The target is a HAD family hydrolase from Halobacteria.

Target sequence: MSIRIDDHDAIVYDLDGTLVRLAVNWKAAAEEATAAFAEAGVDADADLWSLLETAPEHGLADELESILAAHERRGAKRSIRLPLADRLPHRDRPVGVCSLNAESACRLALDRHDLSAHVGVVVGRDSVATHKPDPTPLLATVDRLGADPERTLFVGDSERDALTAERAGVAFAWADAVADSVPAER

Starting binder sequence: SDAERLRRLFRRFYDAYRAVLAEMRAAGASDEELIRFDDRFRPVYNGFNYLLYLLEAAEDDDDDDFFFRQ

The predicted pose of the binder on its target:
Amino acid sequence: MSIRIDDHDAIVYDLDGTLVRLAVNWKAAAEEATAAFAEAGVDADADLWSLLETAPEHGLADELESILAAHERRGAKRSIRLPLADRLPHRDRPVGVCSLNAESACRLALDRHDLSAHVGVVVGRDSVATHKPDPTPLLATVDRLGADPERTLFVGDSERDALTAERAGVAFAWADAVADSVPAER
Amino acid sequence: SDAERLRRLFRRFYDAYRAVLAEMRAAGASDEELIRFDDRFRPVYNGFNYLLYLLEAAEDDDDDDFFFRQ
């Protein structure tokens, strides 16, 4: 049985891999980030999660965020729309975005694909102090929408998203499962 | 086209990856183990997505009317 969007008061979406596909050159982003770490005397793995976790202790959090956000904004300007974006509920039902991408990049991607009018709240990587799978970003999104977590659906494409929803007490649906069930809303 | 073939292969690759995650979960992997595995794979997946973007952009220069109406 597919999850029905209509059974929930509010819907929150992940962005990249769910509503759009960002065209980020992650190799270039990782190279720029590791070069910045090296200039500060820090040898770093090119793994972006590792960089994000270690940057604060070296005083590099702001520089890393600036580098990642710039690459993500460029990727947003070149992003493609995914099928699920055509199925956002009416503006009467609160819709939010909760993403690990910079908020500015999220907004650019939504603007590019004419989705901004459908999305009332955007929570990006830099919008709150913690990151998925911590429930706080998702709970902040739900709160800013004026919604109840128990009546909200989070739609995403990763295990991190699924765990975030579980921890937040929010129902979860896989993006490809929701997209495949569109015939139920015709 | 080359982009269409790669897109099809990438879809099969992604489906196999999702099947591995499903098998790990069925075998009792914790949420933390699944996230750690997904985090290590995600850069490879993102790299293929960017390659597809580059190939599609190169092949879509003949479809300029639809992509330049922004």

All structures and outcomes described here are computed predictions, and none comes from an experiment.

The first candidate, D39→N + N46→M, is predicted to bind better than the starting binder. Both positions lie in the binder's second helix. N39 still rests against target W49, and a hydrogen bond replaces the salt bridge to target R160. M46 keeps the contact with target W26, offering its indole ring a more hydrophobic partner. In the first helix, binder Y17 and L21 also engage target E159. Either mutation could be responsible, and the pair becomes the parent sequence.

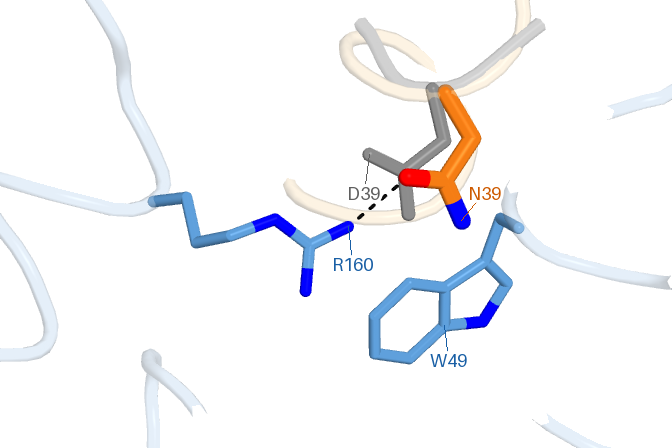
D39→N beside target W49 and R160, with the old side chain in gray, the new one in orange and target residues in blue. Each close-up shows one of several predicted models, with close polar atoms joined by dashes; the discussion ignores those that don't recur across predictions.

Y17→F + A58→E is predicted to bind much worse. Phenylalanine lacks the hydroxyl through which binder Y17 hydrogen-bonds to the backbone of target E159, and it finds no lasting contact. The binder repositions, losing contacts with target W49, D157 and A23. Neither residue at binder position 58 engages the target, so the missing hydroxyl is the likelier cause.

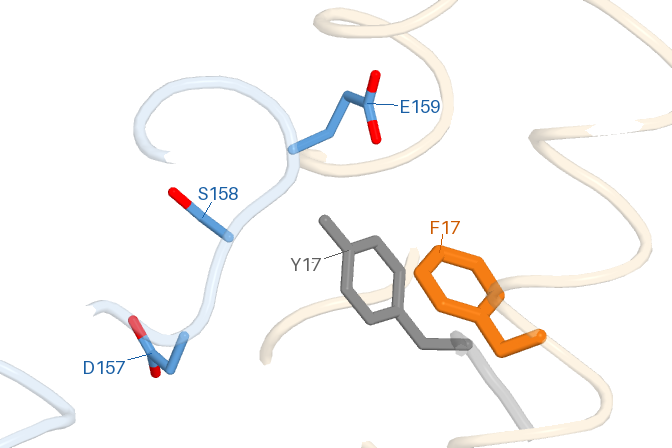
Y17→F near target D157, S158 and E159.

For E56→A + Q70→Y, the prediction is a large loss. Binder E56, late in the second helix, only grazes target I80 in the parent sequence, and alanine makes no steady contact. Position 70, at the binder's tail, has no stable partner before or after. The binder nevertheless moves and loses polar links to target D157, E159 and R167, which the local contacts do not explain.

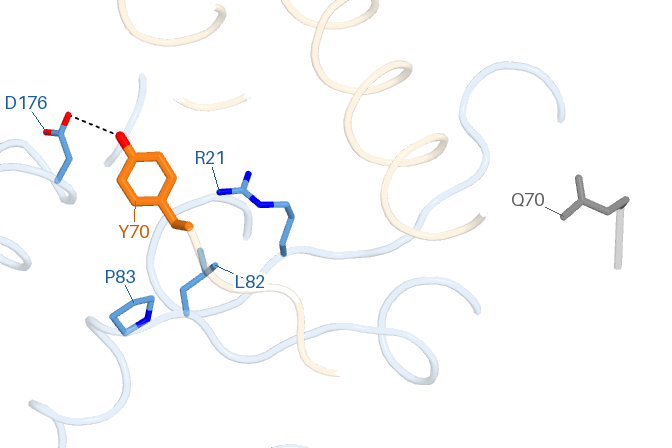
Q70→Y with target R21, L82, P83 and D176, the old binder overlaid on the new pose.

Y14→R + D38→N is computed to be strongly unfavorable. In the parent sequence, Y14 of the first helix lies against target D157 and hydrogen-bonds to its backbone, while binder D38 brushes target S158, E159 and R160. The candidate has no reliable placement, so its contacts cannot be read. Arginine might seem suited to an acidic neighbor, but it cannot reproduce the shape of a tyrosine.

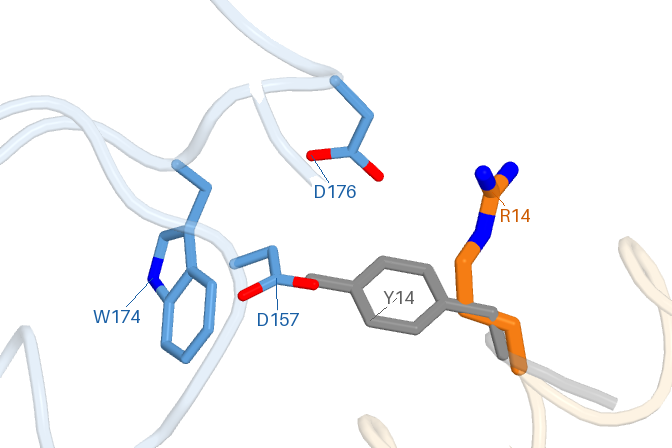
Y14→R near target D157, W174 and D176, the variant overlaid on the earlier design's pose.

Y14→R + L34→H comes out far behind in the prediction, again without a dependable binding mode. Besides removing Y14, it puts a polar ring where leucine in the second helix leans on target E159. The mutation shared with the previous candidate suggests that the tyrosine matters, although Y14→R is never tested alone.

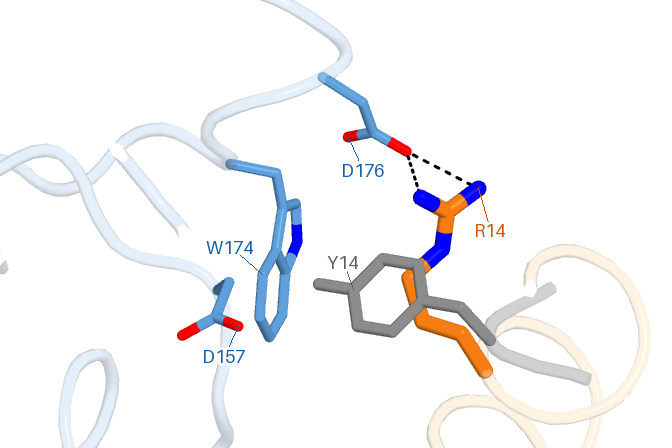
Y14→R with target D157, W174 and D176.

M46→R + Y50→M is predicted to impair binding severely. Binder M46 had touched target W26, and Y50 had covered target loop residues A23, V24 and N25. In the displaced complex, R46 forms a salt bridge with target D16 but approaches the like charge of target R21, while M50 meets target R21 and I80. Contacts with target E159 and L163 also change. The new salt bridge appears to be poor compensation for leaving the original loop surface.

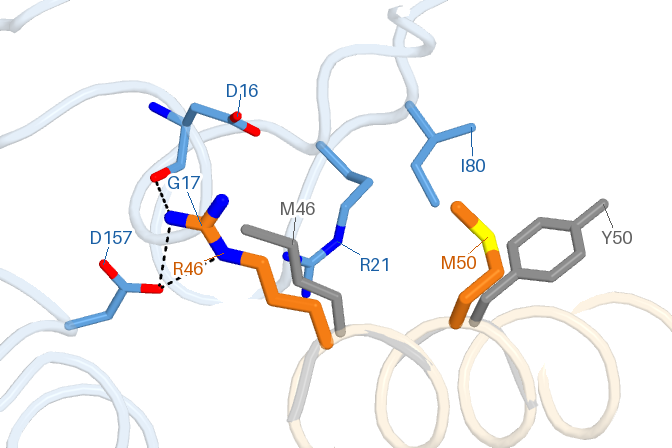
M46→R + Y50→M with target D16, G17, R21, I80 and D157, the old binder overlaid on the new pose.

With L21→N + D38→L, predicted binding is much worse, and no trustworthy pose emerges. Binder L21, in the first helix, had nestled against target E159 and W174, a role a short polar amide probably fills badly. Leucine at binder position 38 also puts a hydrophobic group where aspartate had skimmed the polar target residues S158, E159 and R160. The two effects cannot be separated.

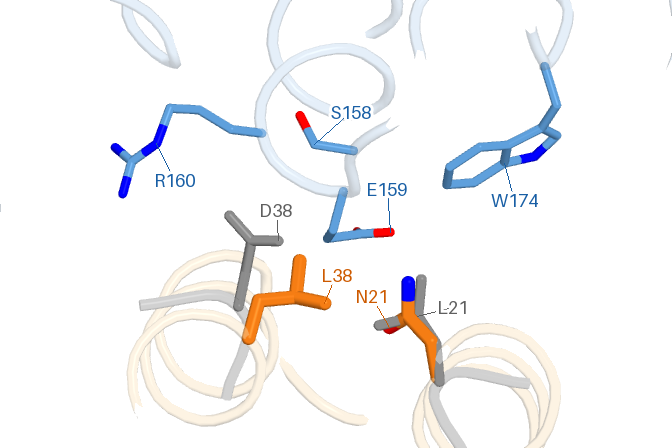
L21→N + D38→L near target S158, E159, R160 and W174, the variant overlaid on the earlier design's pose.

E56→Q + D64→L leaves predicted binding about the same, and the parent sequence is retained. Glutamine loses the faint touch on target I80, and binder loop position 64 stays out of the interface. The charge at binder position 56 thus seems dispensable in this background.

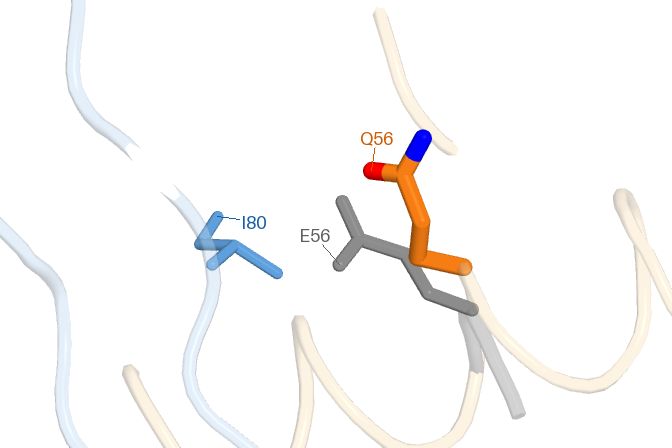
E56→Q beside target I80.

I35→L + Y53→H is predicted to bind much better. Both second-helix positions keep their partners: L35 sits against target P133, R160 and L163, and H53 against target A23 and R78. Binder N49 gains a hydrogen bond to the backbone of target L22 while giving up some contact with target R21, and binder Y45 loses its bond to target D157. Leucine's different branching and higher helix propensity may help, as may histidine's smaller ring, but the contacts do not single out a cause. This candidate becomes the parent sequence.

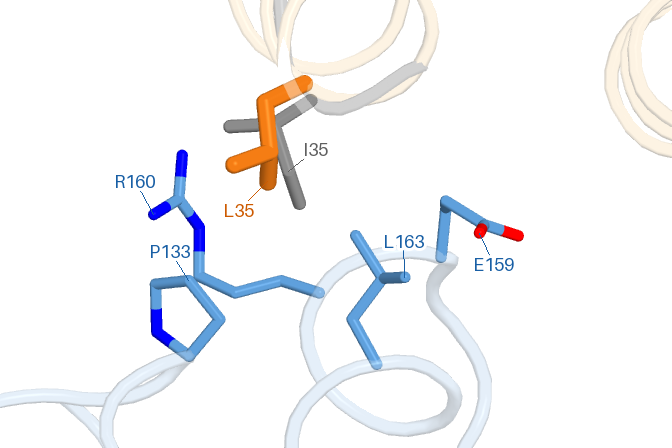
I35→L among target P133, E159, R160 and L163.

Y17→N + R25→N brings a large predicted loss, with no credible placement on the target. It removes two first-helix links to target E159: the backbone hydrogen bond from Y17, which also touches target S158, and the salt bridge from R25. Asparagine is probably too short to replace either. As with Y17→F, the result is consistent with a need for both tyrosine's reach and its hydroxyl.

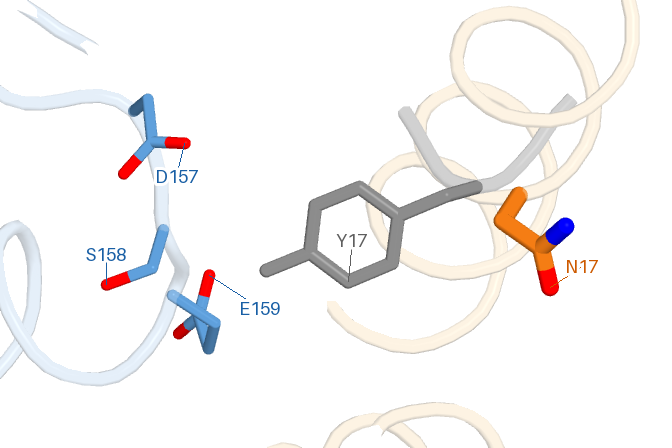
Y17→N near target D157, S158 and E159, the variant overlaid on the earlier design's pose.

R18→V + M46→Y is computed to be unfavorable. Binder R18, in the first helix, lies along target W174 and forms a salt bridge with target D176; the short, uncharged valine does neither. Binder Y46 preserves the contact with target W26, so the arginine's removal is the more evident explanation. New contacts with target R21 and D157 do not offset the predicted loss.

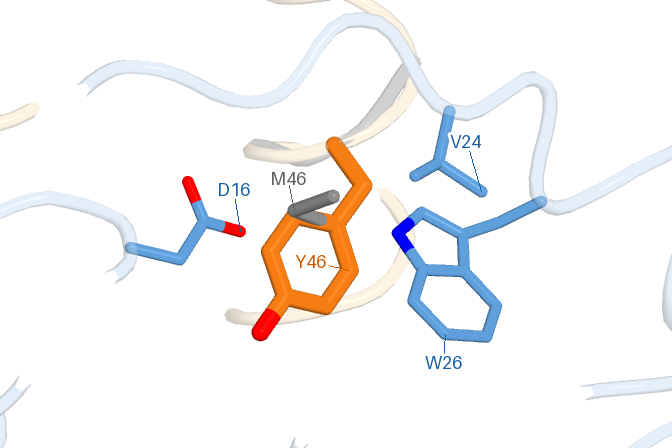
M46→Y with target D16, V24 and W26.

R18→K + Y50→Q is also predicted to bind worse. Lysine keeps both of arginine's interactions, with target W174 and D176. Glutamine, however, only skims target N25, where tyrosine had spanned A23 through N25, and several contacts elsewhere rearrange. Together with Y50→M, this suggests that the target loop favors a broad aromatic ring.

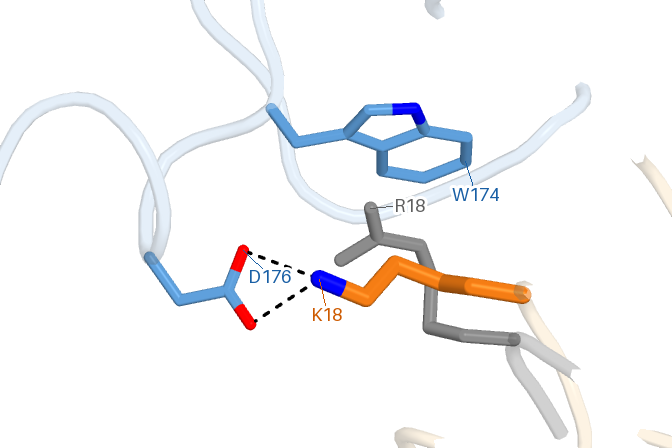
R18→K beside target W174 and D176.

L35→I + N39→A falls far behind in the prediction. The restored isoleucine touches the same target residues as leucine, but alanine loses N39's hydrogen bonds to target W49 and R160 and its contact with the W49 ring. The binder settles differently, and its Y14 and Y17 lose contacts along target D157 to E159. The amide probably helps to fix the binder's position, though the reversal at 35 may contribute too.

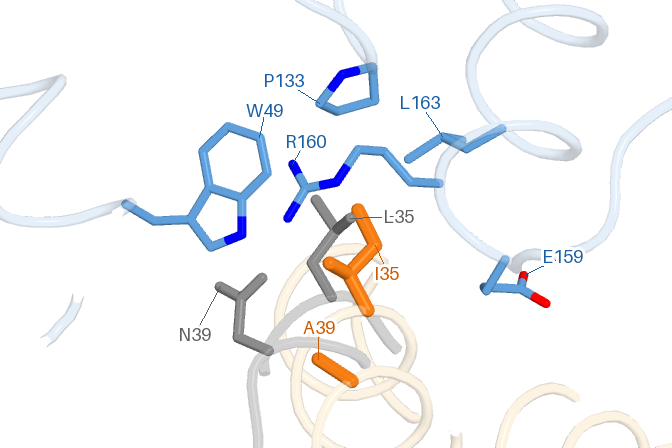
L35→I + N39→A with target W49, P133, E159, R160 and L163.

Y14→H + L35→Y is predicted to impair binding greatly. Binder H14 hydrogen-bonds to target D176 in place of D157. Binder Y35 keeps leucine's partners and adds a hydrogen bond to target R160, yet the binder is displaced and its Y17 lets go of target S158 and E159. Either the missing tyrosine at 14 or the extra bulk at 35 could account for the move.

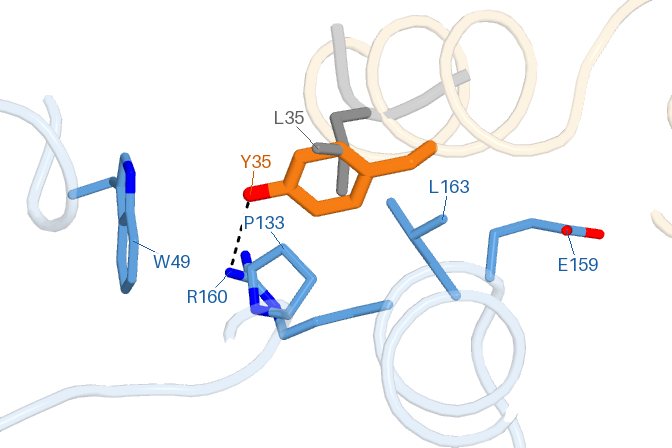
L35→Y among target W49, P133, E159, R160 and L163.

P43→R + D64→F makes no appreciable difference to predicted binding, so the parent sequence stays. In the second helix, R43 reaches target D47, whereas proline had no steady partner, and binder F64 remains uninvolved. Both positions appear tolerant, and an added contact at the margin need not bring a predicted gain.

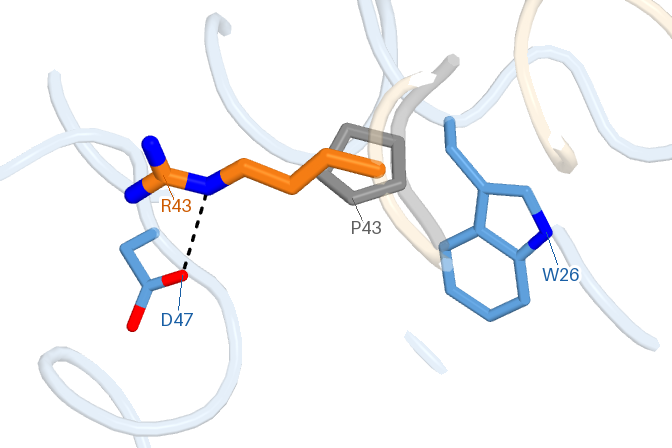
P43→R near target W26 and D47.

The prediction for L35→F + N49→S is much worse binding. Binder F35 retains leucine's contacts and extends to target W49. Serine, further along the same helix, loses asparagine's hydrogen bonds to target R21 and the backbone of target L22, and binder R42 loses its salt bridge to target D157. Serine is probably too short, and the ring at 35 may also fit less well than leucine.

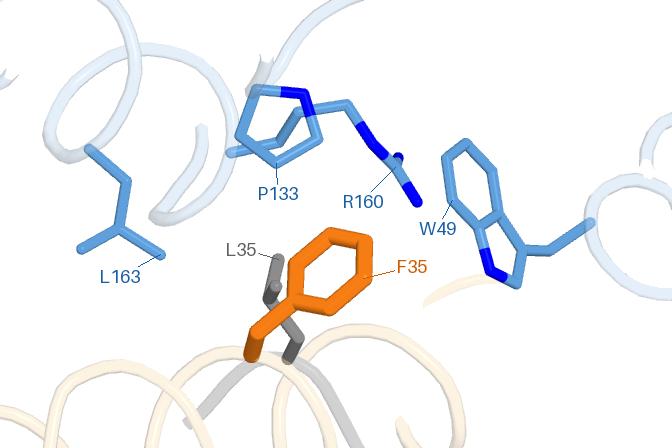
L35→F among target W49, P133, R160 and L163.

R42→Y + L52→M comes out behind in the prediction. Both lie in the second helix, where M52 rests against target R21 just as leucine did. Binder Y42 has no lasting contact to replace arginine's salt bridge with target D157. Although binder Y45 now hydrogen-bonds to that aspartate, the lost charge pairing is the likeliest explanation.

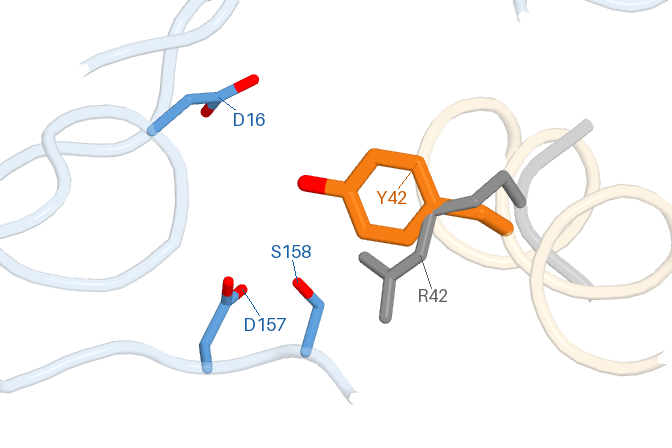
R42→Y near target D16, D157 and S158.

The best design overall carries I35→L + D39→N + N46→M + Y53→H. It is predicted to bind much better than the starting binder, and its interface is modelled with confidence.

Final binder sequence: SDAERLRRLFRRFYDAYRAVLAEMRAAGASDEELLRFDNRFRPVYMGFNYLLHLLEAAEDDDDDDFFFRQ

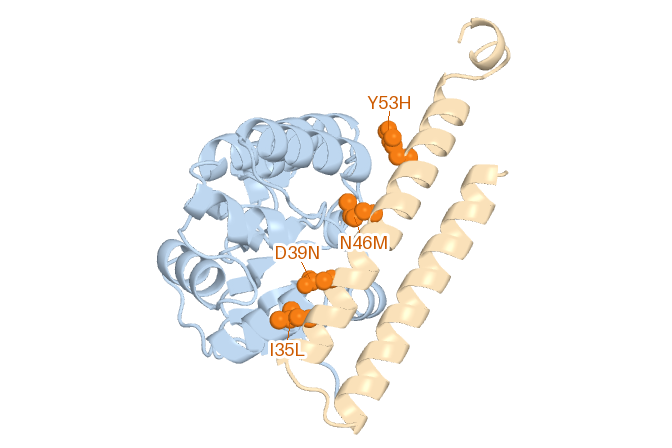
The final complex, with the target in pale blue, the binder in pale orange and side chains that differ from the start as orange spheres.

Because the mutations come in pairs, the preferences at individual positions are inferences. The predictions favor a binder that grips target D157 to R160 with both helices. Tyrosines at binder positions 14 and 17 hydrogen-bond to the backbone there, arginines at 25 and 42 pair with target E159 and D157, and leucines at 21 and 34 rest against target E159. Binder position 18 suits a long, positive side chain that can reach target W174 and D176.

Along the rest of the second helix, the predictions favor leucine at 35 against target P133, R160 and L163, and asparagine at 39 for target W49 and R160. Toward the target loop from R21 to N25 and the adjoining W26, they favor methionine at 46, a hydrogen-bonding asparagine at 49, tyrosine at 50 and histidine at 53.

The changes to avoid, on this computed evidence, are replacing the tyrosines at 14, 17 and 50, shortening the polar side chains at 39 and 49, removing the positive charges at 18, 25 and 42, and putting an aromatic ring at 35. Binder positions 43 and 64 appear to leave room for variation.